The target is large ribosomal subunit protein eL30.

Target sequence: MLELGKKIAQAVATGKVIIGTERSLKALKRGQAKLVIVASNCAPEALEDAQHYSRLSGVELRVYEGDNVSLGLACGKPFSVDMLVVLDPGSSNILGTEGRR

Starting nanobody, numbered sequentially along the chain: EVQLVESGGGLVQPGGSLTLSCAASGSSFSSYQLAWYRQAPGKKRELVAGIDRDGRTFYMDSVKGRFTISRDNAKNSVYLQMNSLRAEDTAVYYCAAFGHINVGDYDDYWGQGTLVTVSS

Here is the predicted structure of the unmutated complex.
């Protein structure tokens, strides 16, 4: 069983992931995101924006079961990450590799 | 823009200690978040430790309790104190700097690496 953190690491390594709140919201607004992931302690205003734009775009929003430090580590980054978006899952199965919706 | 130069690598016995240094040239060092990464032969580069602008640190589990990252903004330098070294710590160690994340974009800057060999 592969935890979400491991799937994030694989997507970063093999796919395309935008890391950071402003960049993620921009990609989400542009319809480029396939998935948005937020840390459990994501800033309230950023979370509200992510919920709003993901709903409008039909993009899934997942809450990472860890704080923004833990999400940063899952991304291989030495800083807190509130939000990221997946543009291309690469070889990860973060979106579901069996083609299910 | 910042340039990063690592030093302090070498051959060390298991259980030994080594201090890596990374000197930055350029402006705004105090505003960067800093990290050490390493790459063992045939493996992907992996995060080892990080330190933010406020001095908060974090460590990957494989090095926690053995390695200490620190920064000295007056000297434009970041350090990695490595204790209780093991053969598995053998790698090229890279210093990295990341620009402000909160301004929408970040830039990453990397040194050329310094080799640490842990061998009997």
């Amino acid at each position: 069983m592969l935890e979400l953190g491991k799937k994030i690491a694989q997507a970063v390594a093999t796919g395309k992931v935008i890391i950071g709140t402003e960049r993620s919201l921009k990609a989400l607004k542009r319809g480029q995101a396939k998935l948005v992931i937020v840390a459990s302690n994501c800033a309230p205003e950023a979370l509200e924006d992510a919920q709003h734009y993901s709903r409008l775009s039909g993009v899934e929003l997942r809450v990472y079961e860890g704080d923004n430090v833990s999400l940063g580590l899952a991304c291989g980054k030495p800083f807190s990450v509130d939000m990221l978006v997946v543009l291309d899952p690469g070889s990860s199965n973060i979106l579901g590799t069996e083609g299910r919706r | 823009e910042v340039q990063l130069v690592e030093s302090g690598g070498g051959l060390v016995q298991p259980g030994g200690s080594l201090t890596l240094s990374c000197a930055a040239s350029g402006s705004s060092f105090s505003s960067y978040q800093l990290a050490w990464y390493r790459q063992a032969p045939g493996k992907k580069r992996e995060l080892v430790a990080g330190i933010d602008r406020d001095g908060r640190t974090f460590y990957m589990d494989s090095v926690k309790g053995r390695f200490t990252i620190s920064r000295d903004n007056a000297k434009n330098s970041v350090y990695l104190q490595m204790n209780s070294l093991r053969a598995e710590d053998t790698a090229v160690y890279y210093c990295a700097a990341f620009g402000h994340i909160n301004v929408g974009d970040y830039d990453d800057y990397w040194g050329q690496g310094t080799l640490v060999t842990v061998s009997s």

Every structure and every effect on binding here is a computed prediction, not a measurement.

The first candidate makes two replacements in the binder's CDR3 loop: F to Y at position 98 and Y to G at position 106. F98 rests on target P78 and F79, while Y106 lies against target K77, hydrogen-bonds to it, and bonds to target R23 through its own backbone. Under this pair, the interface is predicted to weaken. No reliable pose emerges, and neither replacement can be blamed alone. The starting design remains the incumbent.

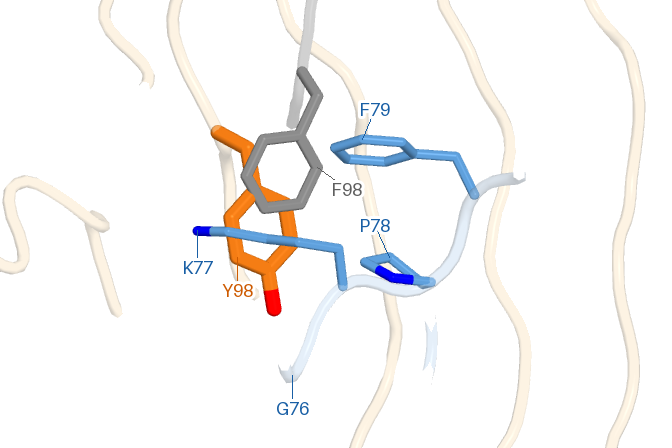
F to Y at position 98, with the old side chain gray, the new one orange, and target G76, K77, P78 and F79 blue. In every panel, a dashed line is a polar contact in that particular model; the text goes by what most predictions agree on, which may be fewer bonds.

The next candidate replaces F with I at position 98, where the ring meets target P78 and F79. With I98 in place, predicted binding is weaker than for the incumbent. The binder cannot be placed with confidence, but a smaller, branched side chain may cover the two target rings less well.

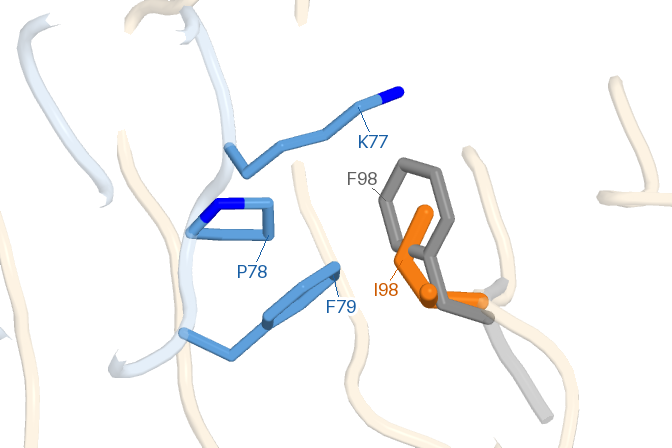
F to I at position 98, overlaid on the earlier pose, with target K77, P78 and F79.

In CDR1, A to M at position 35 lengthens a residue that only grazes target P78. This candidate is predicted to be affinity-lowering. There is no dependable pose to inspect; methionine may simply need more room than the site offers.

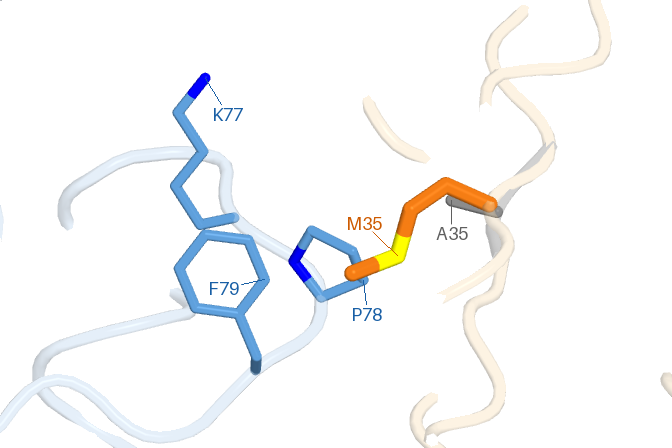
A to M at position 35, overlaid on the earlier pose, with target K77, P78 and F79.

V to K at position 103 changes a CDR3 residue in marginal contact with target E22. Under this replacement, the modelled interface becomes stronger, and the candidate becomes the incumbent. Backbone-to-backbone hydrogen bonds now join binder K103 to target T21 and binder G104 to target S80. Neither uses the lysine's charge, so the benefit may come from how the loop sits.

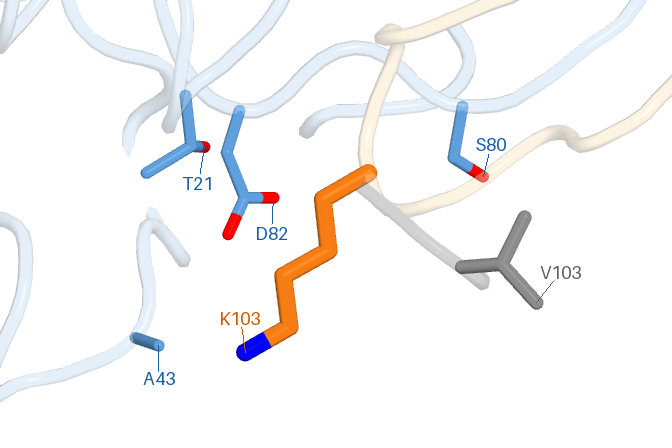
V to K at position 103, with the old binder overlaid on the new pose near target T21, A43, S80 and D82.

Next comes D to S at position 105 in CDR3. D105 touches target G20 and E22, hydrogen-bonds to the backbone of T21, E22 and R23, and forms a salt bridge with R23, though it lies near the like charge of E22. With S105 in place, computed binding is far weaker than for the incumbent. The pose is uncertain; a short, neutral serine probably cannot gather several backbone NH groups as a carboxylate can.

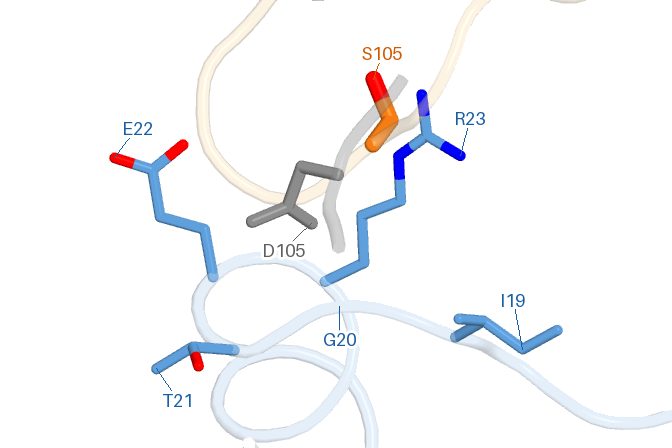
D to S at position 105, overlaid on the earlier pose, with target I19 through R23.

I to L at position 101 moves the branch point of a CDR3 side chain resting on target F79. The prediction marks this candidate as affinity-lowering. L101 finds no lasting contact. Binder L47 gains target G76, but binder Q33 loses a hydrogen bond to the target P78 backbone, and binder Y106 stops leaning on target K77. Shape seems to matter here beyond hydrophobicity.

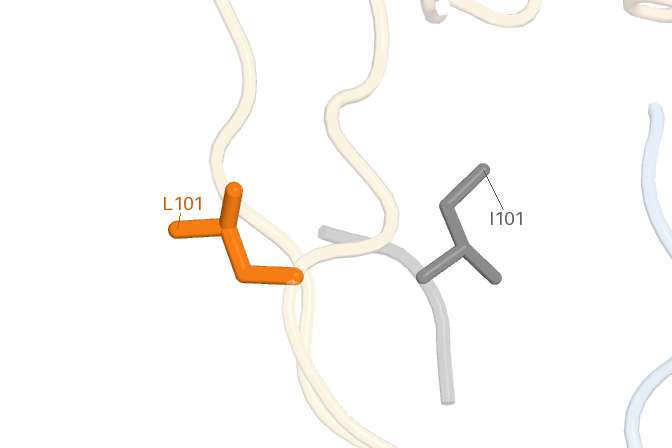
I to L at position 101, with the old binder overlaid on the new pose and no target residue near enough to draw.

G to T at position 104 adds a side chain to the CDR3 residue whose backbone bonds to that of target S80. Under it, the interface is expected to strengthen, and T104 is carried forward. T104 sits against target T21 and hydrogen-bonds to the E22 backbone. Binder N102 now touches and hydrogen-bonds to target E22, and binder D108 forms a salt bridge with target K77. These gains apparently outweigh the lost links from binder Q33, I101 and K103 to target P78, F79 and T21, respectively.

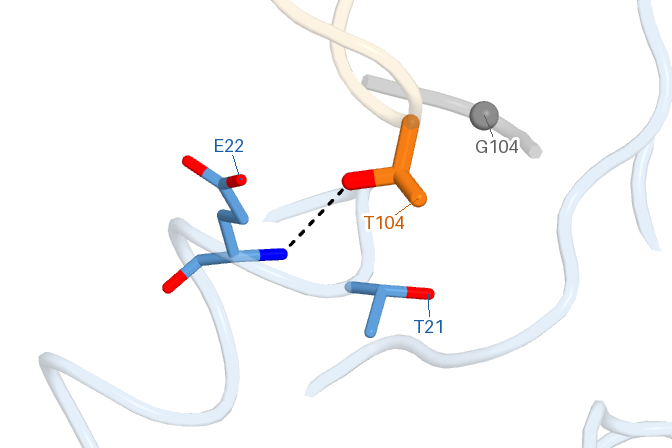
G to T at position 104, with the old binder overlaid on the new pose beside target T21 and E22.

The next candidate pairs Q to I at position 33 in CDR1 with K to R at position 103. Q33 now just brushes target P78 and F79, and K103 has no steady partner. With both replacements in place, predicted binding is stronger than for the incumbent, and both are kept. I33 settles against target P78, R103 grazes target E22, and binder F58 loses contact with P78. A nonpolar side chain plausibly suits the proline ring, but the two contributions cannot be separated.

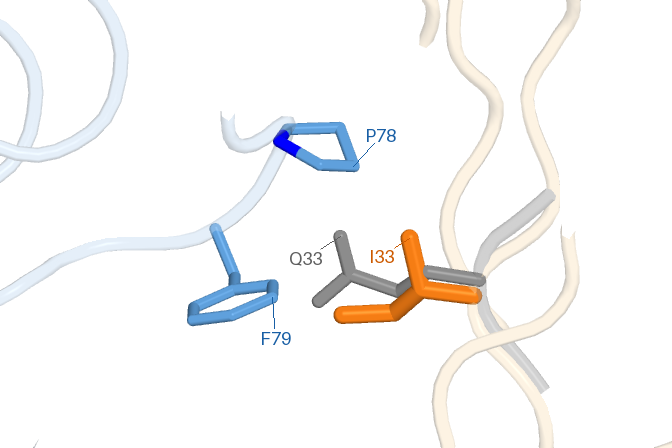
Q to I at position 33, with target P78 and F79.

N to L at position 102 comes with Y to F at position 106, both in CDR3. N102 touches and hydrogen-bonds to target E22; Y106 now rests on target F79 and keeps its backbone bond to R23. The candidate is computed to be strongly affinity-lowering. L102 has no stable contact, and F106 holds only F79. Binder F58 regains target P78, but binder I101 leaves target R23, and T104 releases target T21 and E22. The loop seems to loosen, through either replacement or both.

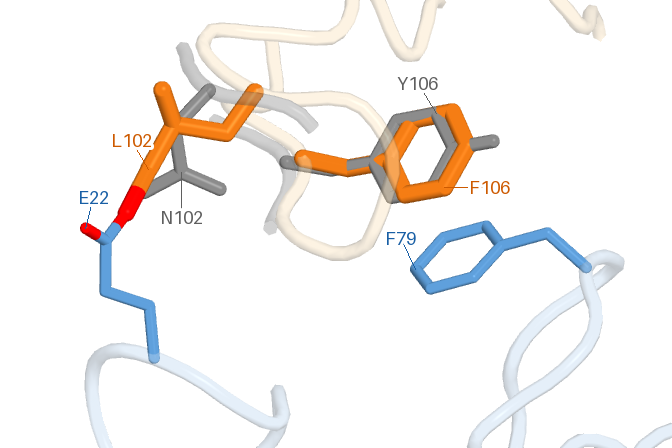
N to L at position 102 and Y to F at position 106, with target E22 and F79.

Another candidate combines N to G at position 102 with Y to F at position 106, altering the same partners of target E22, R23 and F79. Under this pair, the predicted interface becomes much weaker. F106 preserves both contacts of the tyrosine, whereas G102 hardly reaches E22. The binder R103 backbone gains a bond to E22, and binder I101 leaves R23. Loss of the asparagine is a plausible cause, though it is not tested alone.

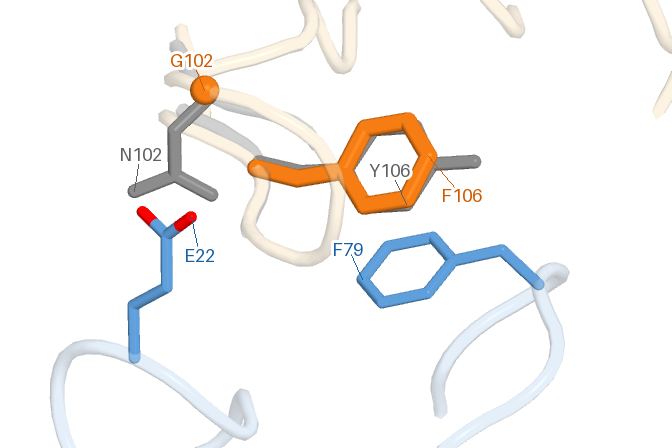
N to G at position 102 and Y to F at position 106, with target E22 and F79.

T to G at position 104 restores the starting residue where threonine touches target T21 and bonds to the E22 backbone. With G104 in place, modelled binding is far weaker than for the incumbent. The glycine only skims target I19, G20 and R23, while binder I101 and N102 lose target R23 and E22. Gains elsewhere, including a salt bridge from binder D105 to R23, do not compensate. Threonine probably helps position its neighbours.

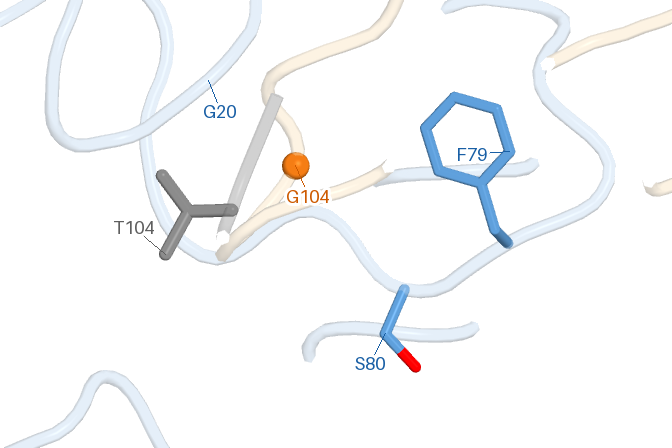
T to G at position 104, with the old binder overlaid on the new pose near target G20, F79 and S80.

D to R at position 105 reverses a charge close to target E22. Here D105 touches target G20, E22 and R23 and bonds to the backbone from T21 to R23. This candidate is predicted to lower affinity sharply. R105 retains only contact with E22, and binder N102 loses that residue, although binder R103 gains bonds to target T21 and N41. Arginine cannot accept hydrogen bonds from backbone NH groups, which likely costs more than relieving the repulsion returns.

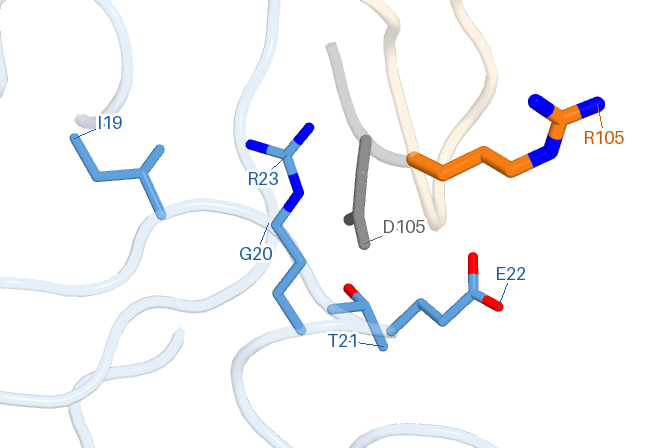
D to R at position 105, with target I19 through R23.

I to E at position 101 puts an acid where isoleucine now lies against target R23. Under this replacement, the computed interface becomes far weaker. E101 forms a salt bridge with R23, but the one between binder D108 and target K77 disappears. The new pair may not repay that loss and the cost of another charge in an already acidic loop.

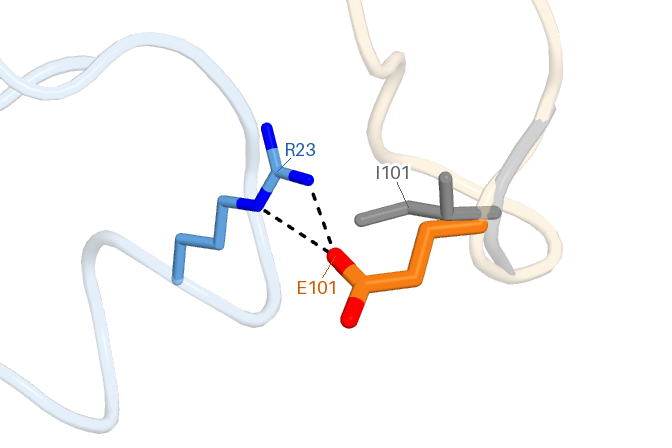
I to E at position 101, with target R23.

T to R at position 104 brings a long, basic side chain to the residue holding target T21 and the E22 backbone. With R104 in place, binding is expected to be much weaker than for the incumbent. R104 touches both residues and forms a salt bridge with E22, while binder N102 loses its hydrogen bond to E22. The arginine may displace a more useful partner.

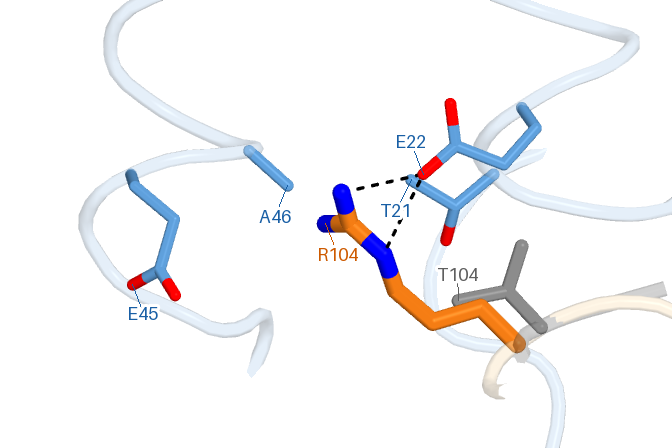
T to R at position 104, with target T21, E22, E45 and A46.

T to L at position 104 makes the same neighbour of target T21 and E22 larger and nonpolar. The prediction classes this candidate as strongly affinity-lowering. L104 lies against both and bonds to E22 backbone to backbone. Binder I33 and I101 gain target F79, but I101 and N102 let go of target R23 and E22. Taken with glycine and arginine, this suggests that the loop needs threonine's compact, polar, branched form.

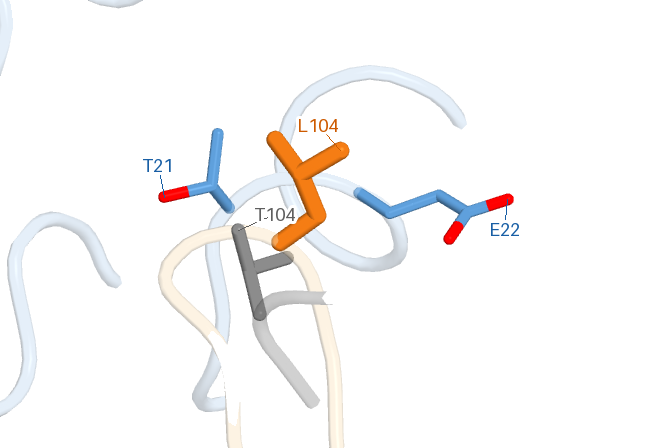
T to L at position 104, with target T21 and E22.

F to Y at position 98 is now paired with Y to L at position 106. F98 covers target P78 and F79, and Y106 contacts target F79 and R23. Under these replacements, the interface is predicted to weaken greatly. Y98 adds contact with target K77, and binder L47 with target G76 and K77. L106 keeps F79 without the backbone bond to R23, and binder I101 and N102 lose their partners. Either replacement could be unseating the loop.

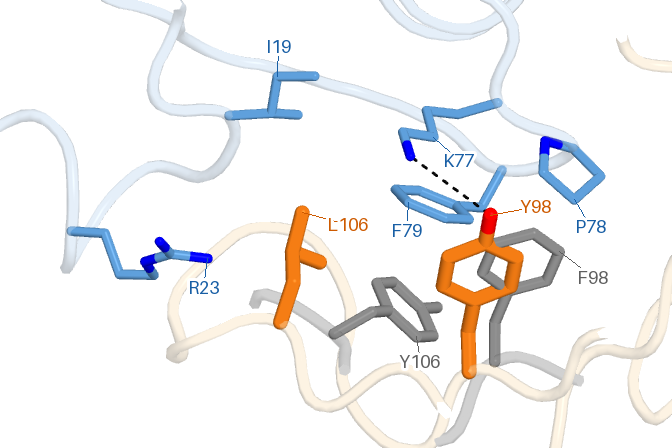
F to Y at position 98 and Y to L at position 106, with target I19, R23, K77, P78 and F79.

D to H at position 105 exchanges the carboxylate bonded to the target backbone at T21 through R23 for a ring. With H105 in place, predicted binding falls far below the incumbent's. The pose shifts, H105 makes no consistent contact, and binder I101 and N102 lose target R23 and E22, while new contacts appear at target G76, K77 and F79. Like serine and arginine, histidine appears unable to anchor this stretch of backbone.

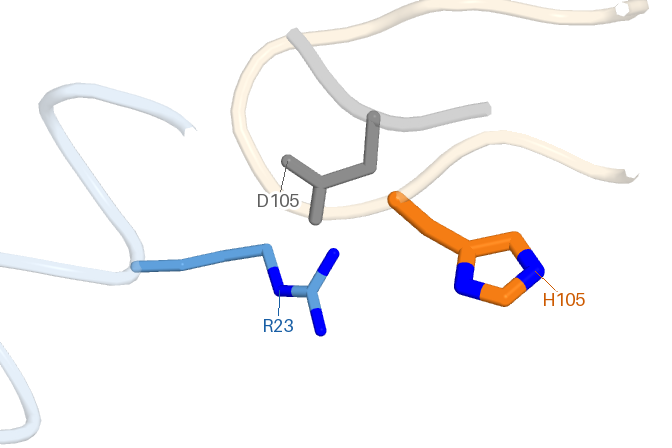
D to H at position 105, with the old binder overlaid on the new pose near target R23.

Y to L at position 106 is tried alone, at the residue that rests on target F79 and bonds through its backbone to target R23. This candidate is modelled as strongly affinity-lowering. L106 still touches F79, as binder I33 now does, but the R23 bond and the salt bridge from binder D108 to target K77 are gone. The tyrosine may hold this part of CDR3 in position for both.

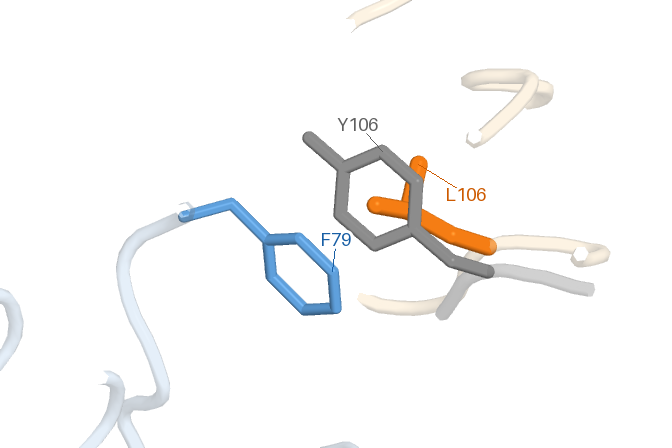
Y to L at position 106, with target F79.

A to V at position 35 modestly enlarges the CDR1 residue that scarcely reaches target P78. Under it, the predicted interface becomes weaker, and the incumbent stays. V35 and binder F58 both gain contact with P78, but F58 gives up target L73. As with methionine, added bulk may disturb the surrounding fit.

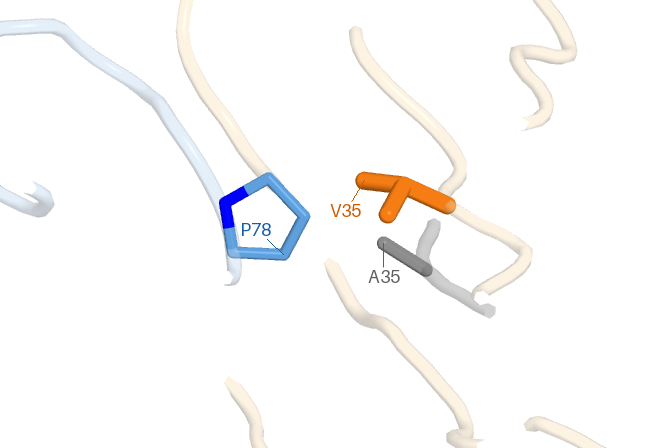
A to V at position 35, with target P78.

The best design overall carries Q to I at position 33, V to R at position 103 by way of K, and G to T at position 104. Its predicted binding is far better than the starting design's, with moderate confidence in the modelled interface.

Final sequence: EVQLVESGGGLVQPGGSLTLSCAASGSSFSSYILAWYRQAPGKKRELVAGIDRDGRTFYMDSVKGRFTISRDNAKNSVYLQMNSLRAEDTAVYYCAAFGHINRTDYDDYWGQGTLVTVSS

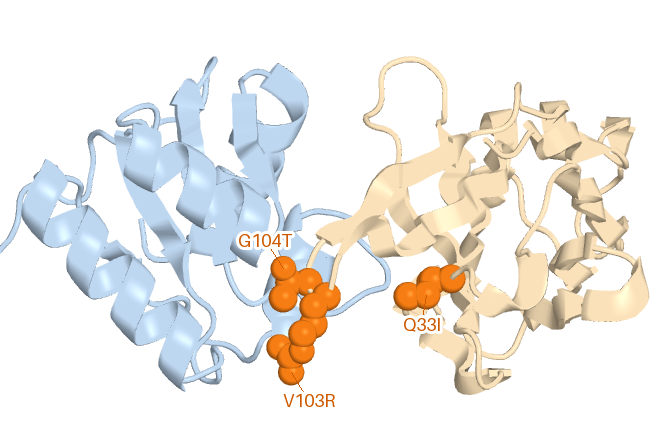
The final complex, with the target pale blue, the binder pale orange, and side chains that differ from the start as orange spheres.

The predictions favor a binder that holds two patches of eL30. At target G20 through R23, they favor a precisely seated CDR3: a carboxylate at 105 to bond to the backbone, a compact threonine at 104, isoleucine at 101 against R23, and probably asparagine at 102 for E22. Binder D107 and D108 add salt bridges to target R23 and K77. A basic residue at 103 accompanies the better designs, without a clear role for its charge.

At target G76 through F79, the predictions favor mostly nonpolar and aromatic partners: F98, Y106 and probably I33. The binder's framework supports them, with Y37 bonding to the target G76 backbone, L47 on target P78 and F58 on nearby target L73. They disfavor bulk at 35, isoleucine at 98, leucine at 106, leucine or glutamate at 101, glycine or large side chains at 104, and every replacement tried at 105. Even a new salt bridge is a poor trade in these models when the loop's existing contacts give way.